An exposed stretch of β-strand asks two things of a binder: hydrogen-bond partners for its backbone, and a fit to the side chains projecting from it. On the target, a Regulator of ribonuclease activity B domain-containing protein from Planctomycetia, the site mixes aromatic rings with acidic and basic groups, so an antibody must cover greasy surface without stranding charges.

Target sequence: MSHDFPNDENGNVLRSLIERGDLLTEPREINYHFIFPTRSQAVGFIEILTETQWRLELFWYDERQLWQVTVVQHMIPDHSAITDLENRLVDMAHPLDGTADGWGCFAVKP

Starting antibody Fv: VH: EVKLEESGGGLVQPGRSMKLSCVASGFTSSNYLANWVRQSPEKGLEWIAQILTEPNNYETYYSDSVKGRFTISRDDSKSSVYLQMKNLRSEDMGIYYCTWESSSTSNWGQGTSVTVSS VL: DVVMTQTPLSLPVSLGDQASISCRSSQSSLLSRNITNVHWYLQKPGQSPKLLIHRASNLASGVPDRFSGSGSGTDFTLKISRVEAEDLGVYFCSQTLDYPYTFGGGTKLELK

Modelled complex:
């Protein structure tokens, strides 16, 4: 029941965590990555998120020649919660020419 | 092997000018943000200026202490970054490092000494 | 400007000791208050600073795993599980989120 995720990219990541022994019951840090052509666009995204008190990273990704903002959330990895947050973040990034670059976390074994 | 060689430091009188250079090798320096950082006994480590990469239109940023007096520039064909310092003051004395940064790296040269004395 | 405050200023140790160095950032009103763009450097005598830890907890290439970093909000910590002679020197934290970039005042790790 709790392991019957949609057949999408997020569902595939969650199934992979289960295969590694994760029961998906423990919160952990989940990193949501967003990439931007310029620093000012990436800073604009951070400024939208300032009121959330969320933990954010900003760095120049030399291999891709893009700015990356990582949004860090301490949460239980639930498909709908991840997908809804990812979609909200995409909507905020899009006017700044930002795009989602995936999300990830470590597997947690109880 | 990563190598960074700063040059152009020395003794200079107050109010005069000096240009520092830094040559990088052993990595694709044109992909990296470049900075100048100085170190003095009085102020410790102090970031001075940054120049971004070509995709960022080589935008520049300066600390307030040097804005209007110092100019950072780069020449990617020579793997080099420069610091043109004008109207030098005694508080500008120190060891000047070039740095090259990305998400997981911060490469520092060995530094070049700047002494401002009458 | 974001002020980076390090404690202690001097940390005398014996080889093999665990060491812990603290860095506290002032808050920035322009960007996020909960940042991880905090980095740690070691400067050995007569050398330039070398990156040990980037973005709070990520070891730089070639840095031994006896080093670790952690932090949240404005409080950041570097730990050395077992101090070796090559670890002696001055440790600096820095932040690279707000301009100007800023550094802590340093913590000297030295033998008792």
């Amino acid at each position: 029941m709790s392991h019957d995720f949609p057949n999408d990219e997020n569902g595939n990541v969650l199934r992979s965590l289960i295969e590694r022994g994760d029961l998906l019951t423990e919160p952990r840090e989940i990193n949501y990555h967003f990439i931007f052509p310029t620093r000012s666009q990436a800073v604009g995204f951070i400024e939208i998120l300032t009121e959330t008190q969320w933990r954010l990273e900003l760095f120049w990704y030399d291999e891709r020649q893009l700015w990356q903002v990582t949004v860090v959330q301490h949460m239980i990895p639930d498909h709908s919660a991840i997908t809804d947050l990812e979609n909200r973040l995409v909507d905020m990034a899009h006017p700044l020419d930002g795009t989602a670059d995936g999300w990830g976390c470590f597997a947690v074994k109880p | 092997e990563v190598k960074l060689e700063e040059s152009g430091g020395g003794l200079v009188q107050p109010g005069r000018s000096m240009k520092l250079s830094c040559v990088a090798s052993g990595f694709t320096s044109s992909n990296y943000l470049a900075n100048w950082v100085r170190q003095s006994p009085e102020k410790g480590l102090e970031w001075i200026a940054q120049i971004l990469t070509e995709p960022n239109n080589y935008e520049t940023y300066y600390s307030d202490s040097v804005k209007g007096r110092f100019t950072i520039s780069r020449d990617d064909s020579k793997s080099s970054v420069y610091l043109q310092m004008k109207n030098l003051r005694s508080e500008d004395m120190g060891i000047y490092y070039c740095t090259w940064e990305s998400s997981s790296t911060s490469n520092w040269g060995q530094g070049t000494s700047v002494t401002v004395s009458s | 400007d974001v002020v980076m405050t390090q404690t202690p200023l001097s940390l005398p140790v014996s080889l093999g000791d665990q060491a812990s160095i603290s860095c506290r950032s002032s808050q920035s009103s322009l960007l996020s208050r909960n940042i991880t763009n905090v980095h740690w450097y070691l400067q050995k005598p007569g050398q330039s600073p070398k990156l040990l830890i980037h973005r709070a907890s990520n070891l730089a290439s070639g840095v031994p795993d006896r080093f670790s970093g952690s932090g949240s909000g404005t409080d950041f910590t570097l730990k050395i599980s077992r101090v070796e002679a090559e670890d002696l020197g001055v440790y600096f934290c820095s932040q690279t989120l707000d301009y100007p970039y800023t550094f802590g005042g340093g913590t000297k790790l030295e033998l008792k």

Every structure and binding effect described here is computed, not measured. Numbering is sequential along each chain. Antibody residues are labelled heavy or light, and all others belong to the target.

At the start, light Asn34, light Asn37 and heavy Ser103 hydrogen-bond to the target backbone at Leu56, Leu58 and Trp60, respectively. Heavy Leu33 lies against target Trp60 and Trp67, and light Arg55 pairs with target Glu57. This Fv is the first working design.

Design 1, heavy Tyr32→Gly/light Leu31→Phe/light Ile35→Leu/light Arg55→Thr, ranks far lower. It yields no reliable pose, so only the old contacts offer clues. Glycine cannot reproduce the tyrosine's packing and hydrogen bond with target Asp62, nor threonine the arginine's salt bridge to Glu57. Either loss could matter.

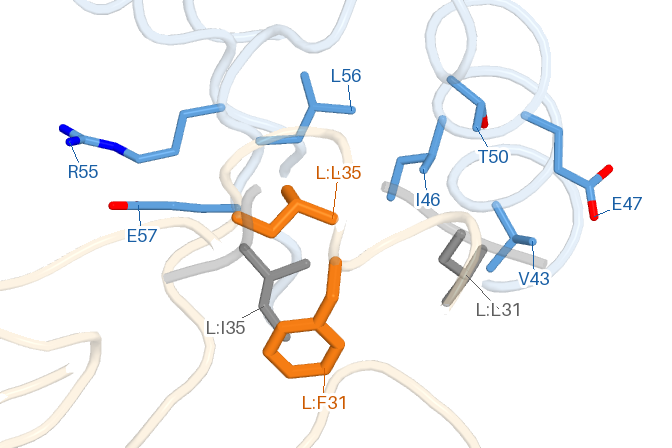
Light Leu31→Phe/Ile35→Leu is overlaid on the earlier pose near target Ile46 and Leu56, with old side chains gray, new ones orange and target residues blue. In every panel, a dashed line is a polar contact in that particular model; the discussion ignores those that don't recur across predictions.

Design 2, heavy Asn31→Ser/heavy Thr105→Ser/light Leu30→Gly, is predicted to diminish binding. Heavy Ser31 keeps the backbone hydrogen bonds to target Trp60 and Gln65 but no longer rests against Gln65. Heavy Tyr32 and heavy Ser102 also lose their hydrogen bonds to Asp62, and new packing from CDR-H2 apparently fails to compensate.

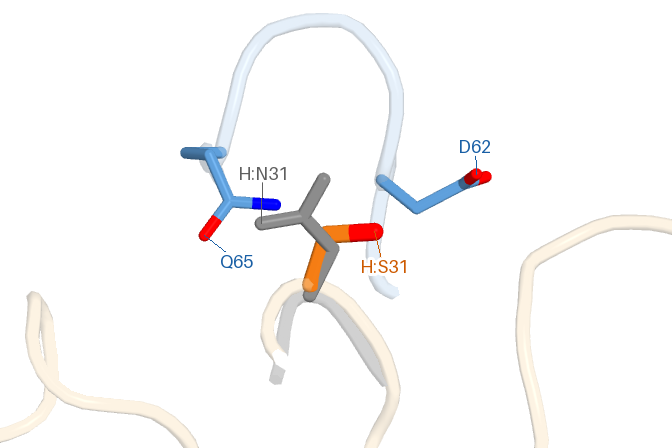
Heavy Asn31→Ser is shown with target Asp62 and Gln65.

With heavy Leu33→Ser/heavy Ser103→Thr/light Leu31→Tyr/light Ser32→Asn, design 3 is expected to be a much weaker binder. Its placement is uncertain. A small polar serine would cover target Trp60 and Trp67 poorly compared with leucine, though the other replacements may share the blame.

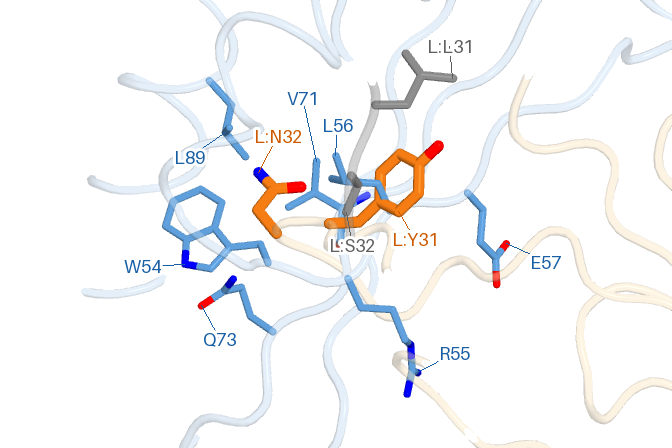
Light Leu31→Tyr/Ser32→Asn is superposed on the earlier pose beside target Trp54, Arg55 and Leu56.

Heavy Ser30→Met/heavy Leu52→Phe/heavy Pro55→Gly/light Leu31→Arg, design 4, is computed to be strongly unfavorable. No dependable complex emerges. Phenylalanine may crowd target Trp67, glycine may loosen CDR-H2, and arginine brings charge where leucine meets the nonpolar Ile46.

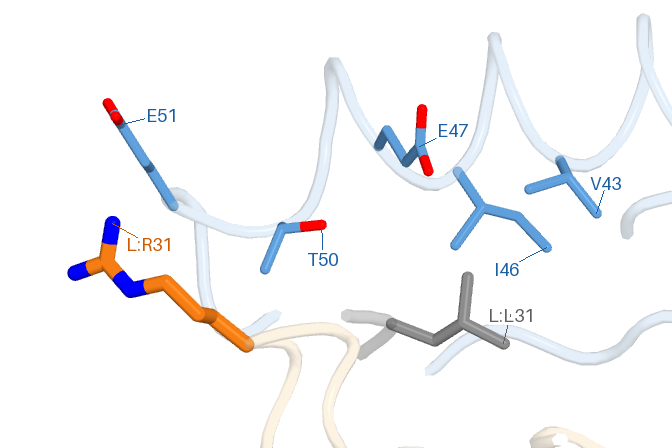
Light Leu31→Arg is laid onto the earlier pose near target Val43, Ile46 and Glu47.

Design 5 carries light Ile35→Val/Thr36→Asn and ranks higher. Valine settles against target Leu56, which isoleucine only grazes. Asparagine gives up threonine's contacts with Glu57, stays against target Arg55 and adds a main-chain hydrogen bond with Leu56. Elsewhere, heavy Asn56 gains contact with Trp60, while light Asn34 loses its bond to the Gln53 backbone. A closer fit along the strand may explain the gain, and both replacements enter the working design.

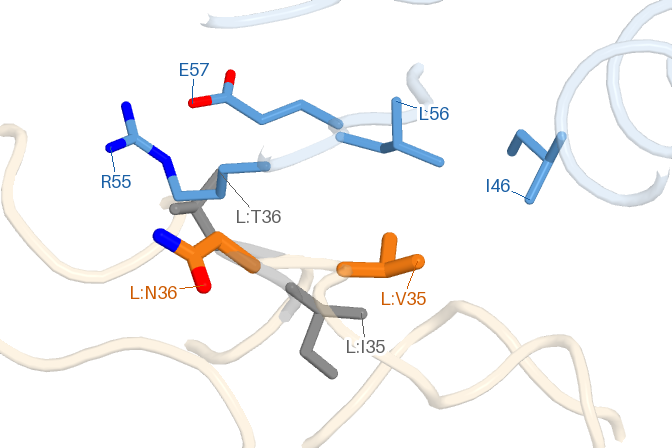
Light Ile35→Val/Thr36→Asn appears with target Arg55, Leu56 and Glu57.

In design 6, heavy Leu33→Ile/light Asn36→Ser is predicted to diminish binding sharply. These modest changes leave no trustworthy pose. Isoleucine branches nearer the backbone and may fit target Trp60 and Trp67 less well, while serine may alter the loop's pairing with Leu56.

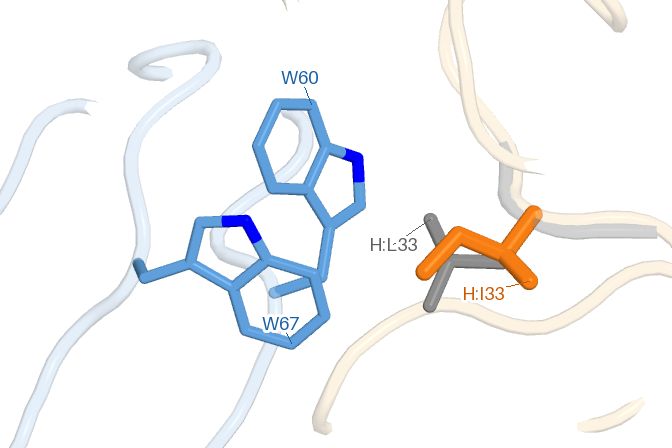
Heavy Leu33→Ile is overlaid on the earlier pose beside target Trp60 and Trp67.

Design 7, heavy Asn56→Asp/light Asn58→Lys/light Tyr101→Phe, is expected to be a stronger binder. Aspartate retains the hydrogen bond to target Trp67, trades contact with Trp60 for Thr38, and bonds to the Arg39 backbone, a natural role for a carboxylate. Lysine turns an idle position into another salt bridge with Glu57, while phenylalanine only brushes Arg39. Heavy Leu52 and heavy Pro55 gain packing on Arg39 and Trp60, respectively. The new polar contacts plausibly help, although no replacement is isolated. All three are carried forward.

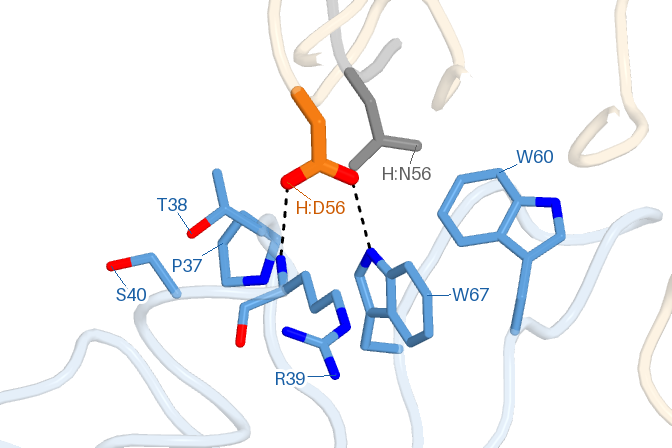
Heavy Asn56→Asp is shown among target Thr38, Arg39, Trp60 and Trp67.

Heavy Thr105→Ser/light Asp98→Val leaves design 8 ranking about the same. Neither position steadily touches the target before or after, and an added contact between heavy Pro55 and target Gln65 brings no evident benefit. The working design stands.

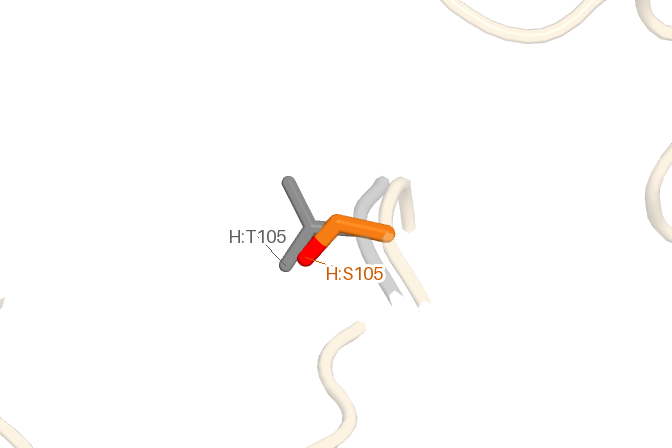
Heavy Thr105→Ser is shown with no target residue close enough to draw.

Design 9, heavy Tyr32→Asp/light Leu31→Tyr/light Lys58→Asp/light Leu97→Trp, ranks far lower. Tryptophan keeps the backbone bond to target Arg39 and spreads over Val43, Ile46 and Leu58, while the new tyrosine preserves contact with Glu47. However, heavy Asp32 now sits near target Asp62, and light Asp58 faces Glu57 in place of a salt bridge. Repulsion between like charges probably outweighs the extra packing.

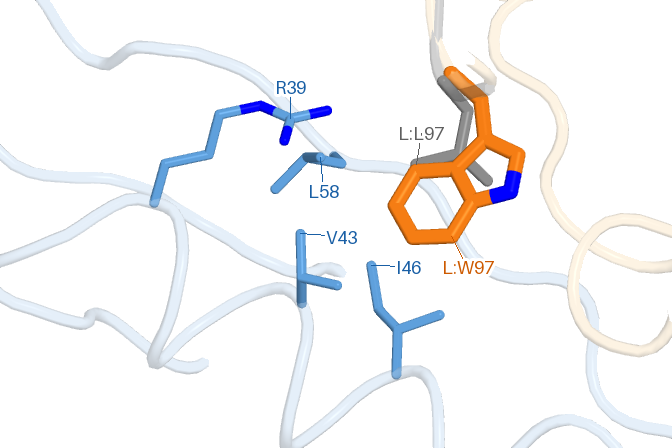
Light Leu97→Trp appears with target Arg39, Val43, Ile46 and Leu58.

For design 10, heavy Pro55→Leu/light Asn36→Leu/light Phe101→Glu is computed to be highly unfavorable. The contacts do not explain this. Heavy Leu55 still meets target Trp60, light Leu36 keeps its predecessor's contacts and adds Glu57, and the glutamate loses only a glancing touch on Arg39. The cost may lie within the antibody, in loop shape or a partly buried charge.

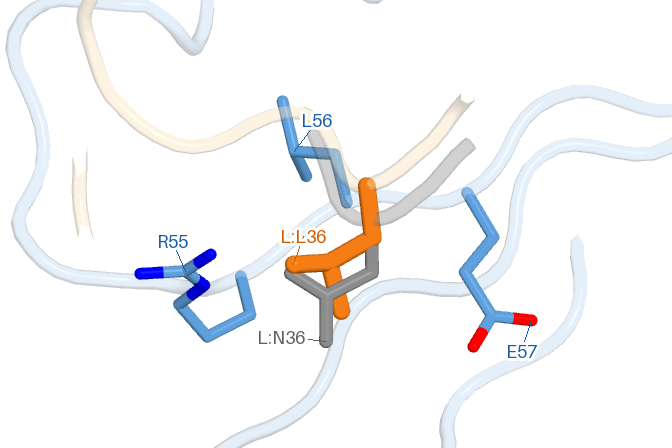
Light Asn36→Leu is shown beside target Arg55, Leu56 and Glu57.

Heavy Asp56→Asn/heavy Ser103→Pro/light Leu30→Phe is expected to make design 11 a far weaker binder. Its pose is unresolved, but proline is a reasonable suspect: it lacks an amide hydrogen and restricts the backbone just where serine pairs with target Trp60. Reverting the aspartate may also forfeit the bond to Arg39.

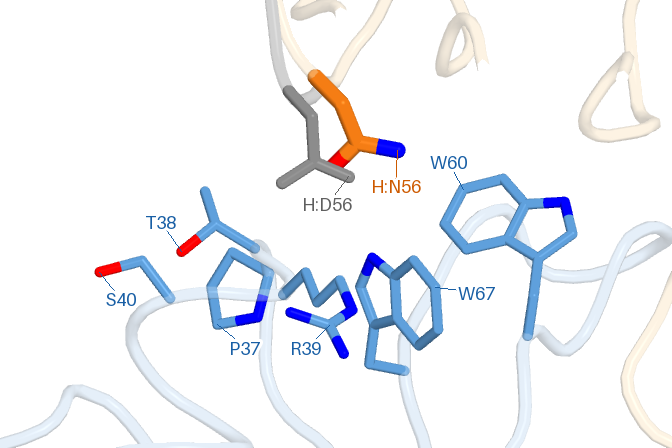
Heavy Asp56→Asn is superposed on the earlier pose near target Thr38, Arg39 and Trp67.

Design 12, heavy Thr105→Ser/light Leu59→Arg, is predicted to leave binding essentially unchanged. Old and new side chains alike lack lasting target contacts, and neither replacement is kept.

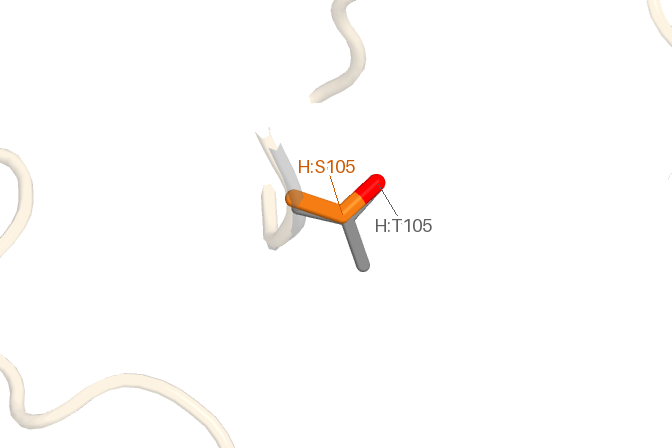
Heavy Thr105→Ser appears without any target residue in drawing range.

Design 13, heavy Thr28→Lys/heavy Ser104→Asn/light Leu59→Arg/light Asp98→Val, is predicted to boost binding. None of these positions steadily contacts the target before or after, though light Asn34 gains a hydrogen bond to the target Thr52 backbone. The effect seems indirect, perhaps through loop shape or a more positive charge facing an acidic target. Each light replacement makes little difference in its earlier pairing, which hints at the heavy pair or the combination. All four join the working design.

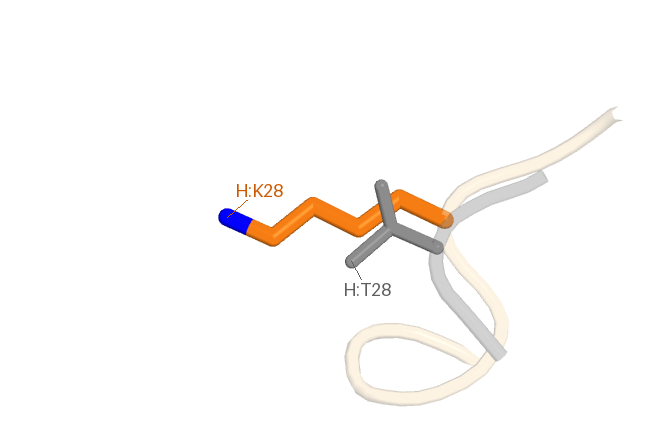
Heavy Thr28→Lys is shown with no target residue near enough to include.

With heavy Ser103→Thr/light Ser32→Gly/light Leu97→Ile/light Tyr99→Asn, design 14 ranks far lower. It has no credible pose. Threonine and isoleucine add branching beside backbone groups that bond to target Trp60 and Arg39, and asparagine removes a ring lying against Arg39. Design 3 shares the threonine, which is suggestive but not conclusive.

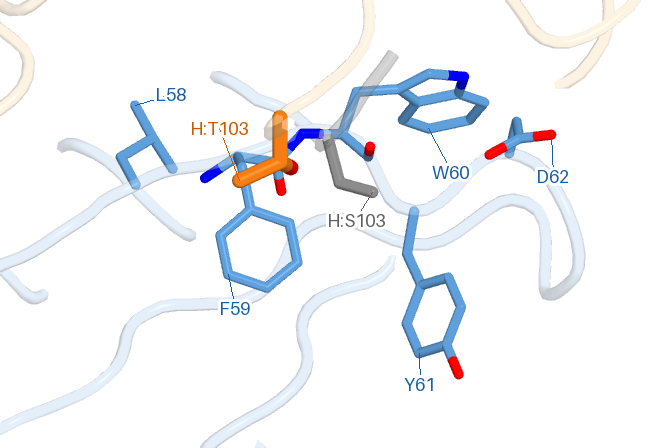
Heavy Ser103→Thr is laid onto the earlier pose beside target Phe59, Trp60 and Asp62.

Light Asn34→Leu/Tyr99→Arg, design 15, is computed to be very unfavorable. The complex cannot be placed reliably. Leucine has no side-chain amide to offer the target Thr52 backbone, and arginine would put positive charge beside Arg39, so both may contribute.

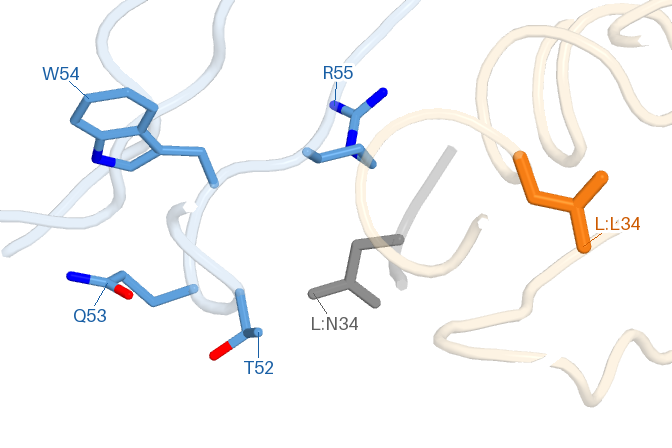
Light Asn34→Leu is overlaid on the earlier pose near target Thr52, Gln53 and Trp54.

The best overall is design 13, which includes the replacements from designs 5 and 7 and ranks far higher than the start.

Its sequence: VH: EVKLEESGGGLVQPGRSMKLSCVASGFKSSNYLANWVRQSPEKGLEWIAQILTEPDNYETYYSDSVKGRFTISRDDSKSSVYLQMKNLRSEDMGIYYCTWESSNTSNWGQGTSVTVSS VL: DVVMTQTPLSLPVSLGDQASISCRSSQSSLLSRNVNNVHWYLQKPGQSPKLLIHRASKRASGVPDRFSGSGSGTDFTLKISRVEAEDLGVYFCSQTLVYPFTFGGGTKLELK

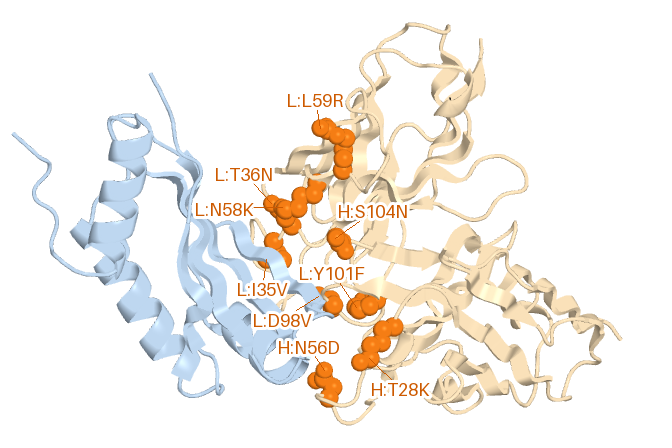
The whole final complex is shown with the target pale blue, the binder pale orange and side chains that differ from the start as orange spheres.

The predictions favor a binder that follows the target's strand backbone, with light Asn34 and light Asn36 bonding to Leu56, light Asn37 to Leu58, and a small heavy Ser103 to Trp60. Around these they favor moderate nonpolar side chains: light Val35 on Leu56, light Leu97 on Leu58, and heavy Leu33, heavy Leu52 and heavy Pro55 around Trp60 and Trp67. The target's acids are best met by positive light Arg55 and light Lys58 at Glu57, and by the hydroxyl-bearing heavy Tyr32 and heavy Ser102 at Asp62. Heavy Asn31 supplies an amide at Gln65, heavy Asp56 an acceptor for Trp67 and the Arg39 backbone, and light Tyr99 a ring against Arg39.

Because the replacements come in groups, individual preferences remain inferences. Taken together, the predictions disfavor like charges near target Glu57, Asp62 or Arg39, altered leucines over the tryptophans, and proline or added branching at heavy Ser103.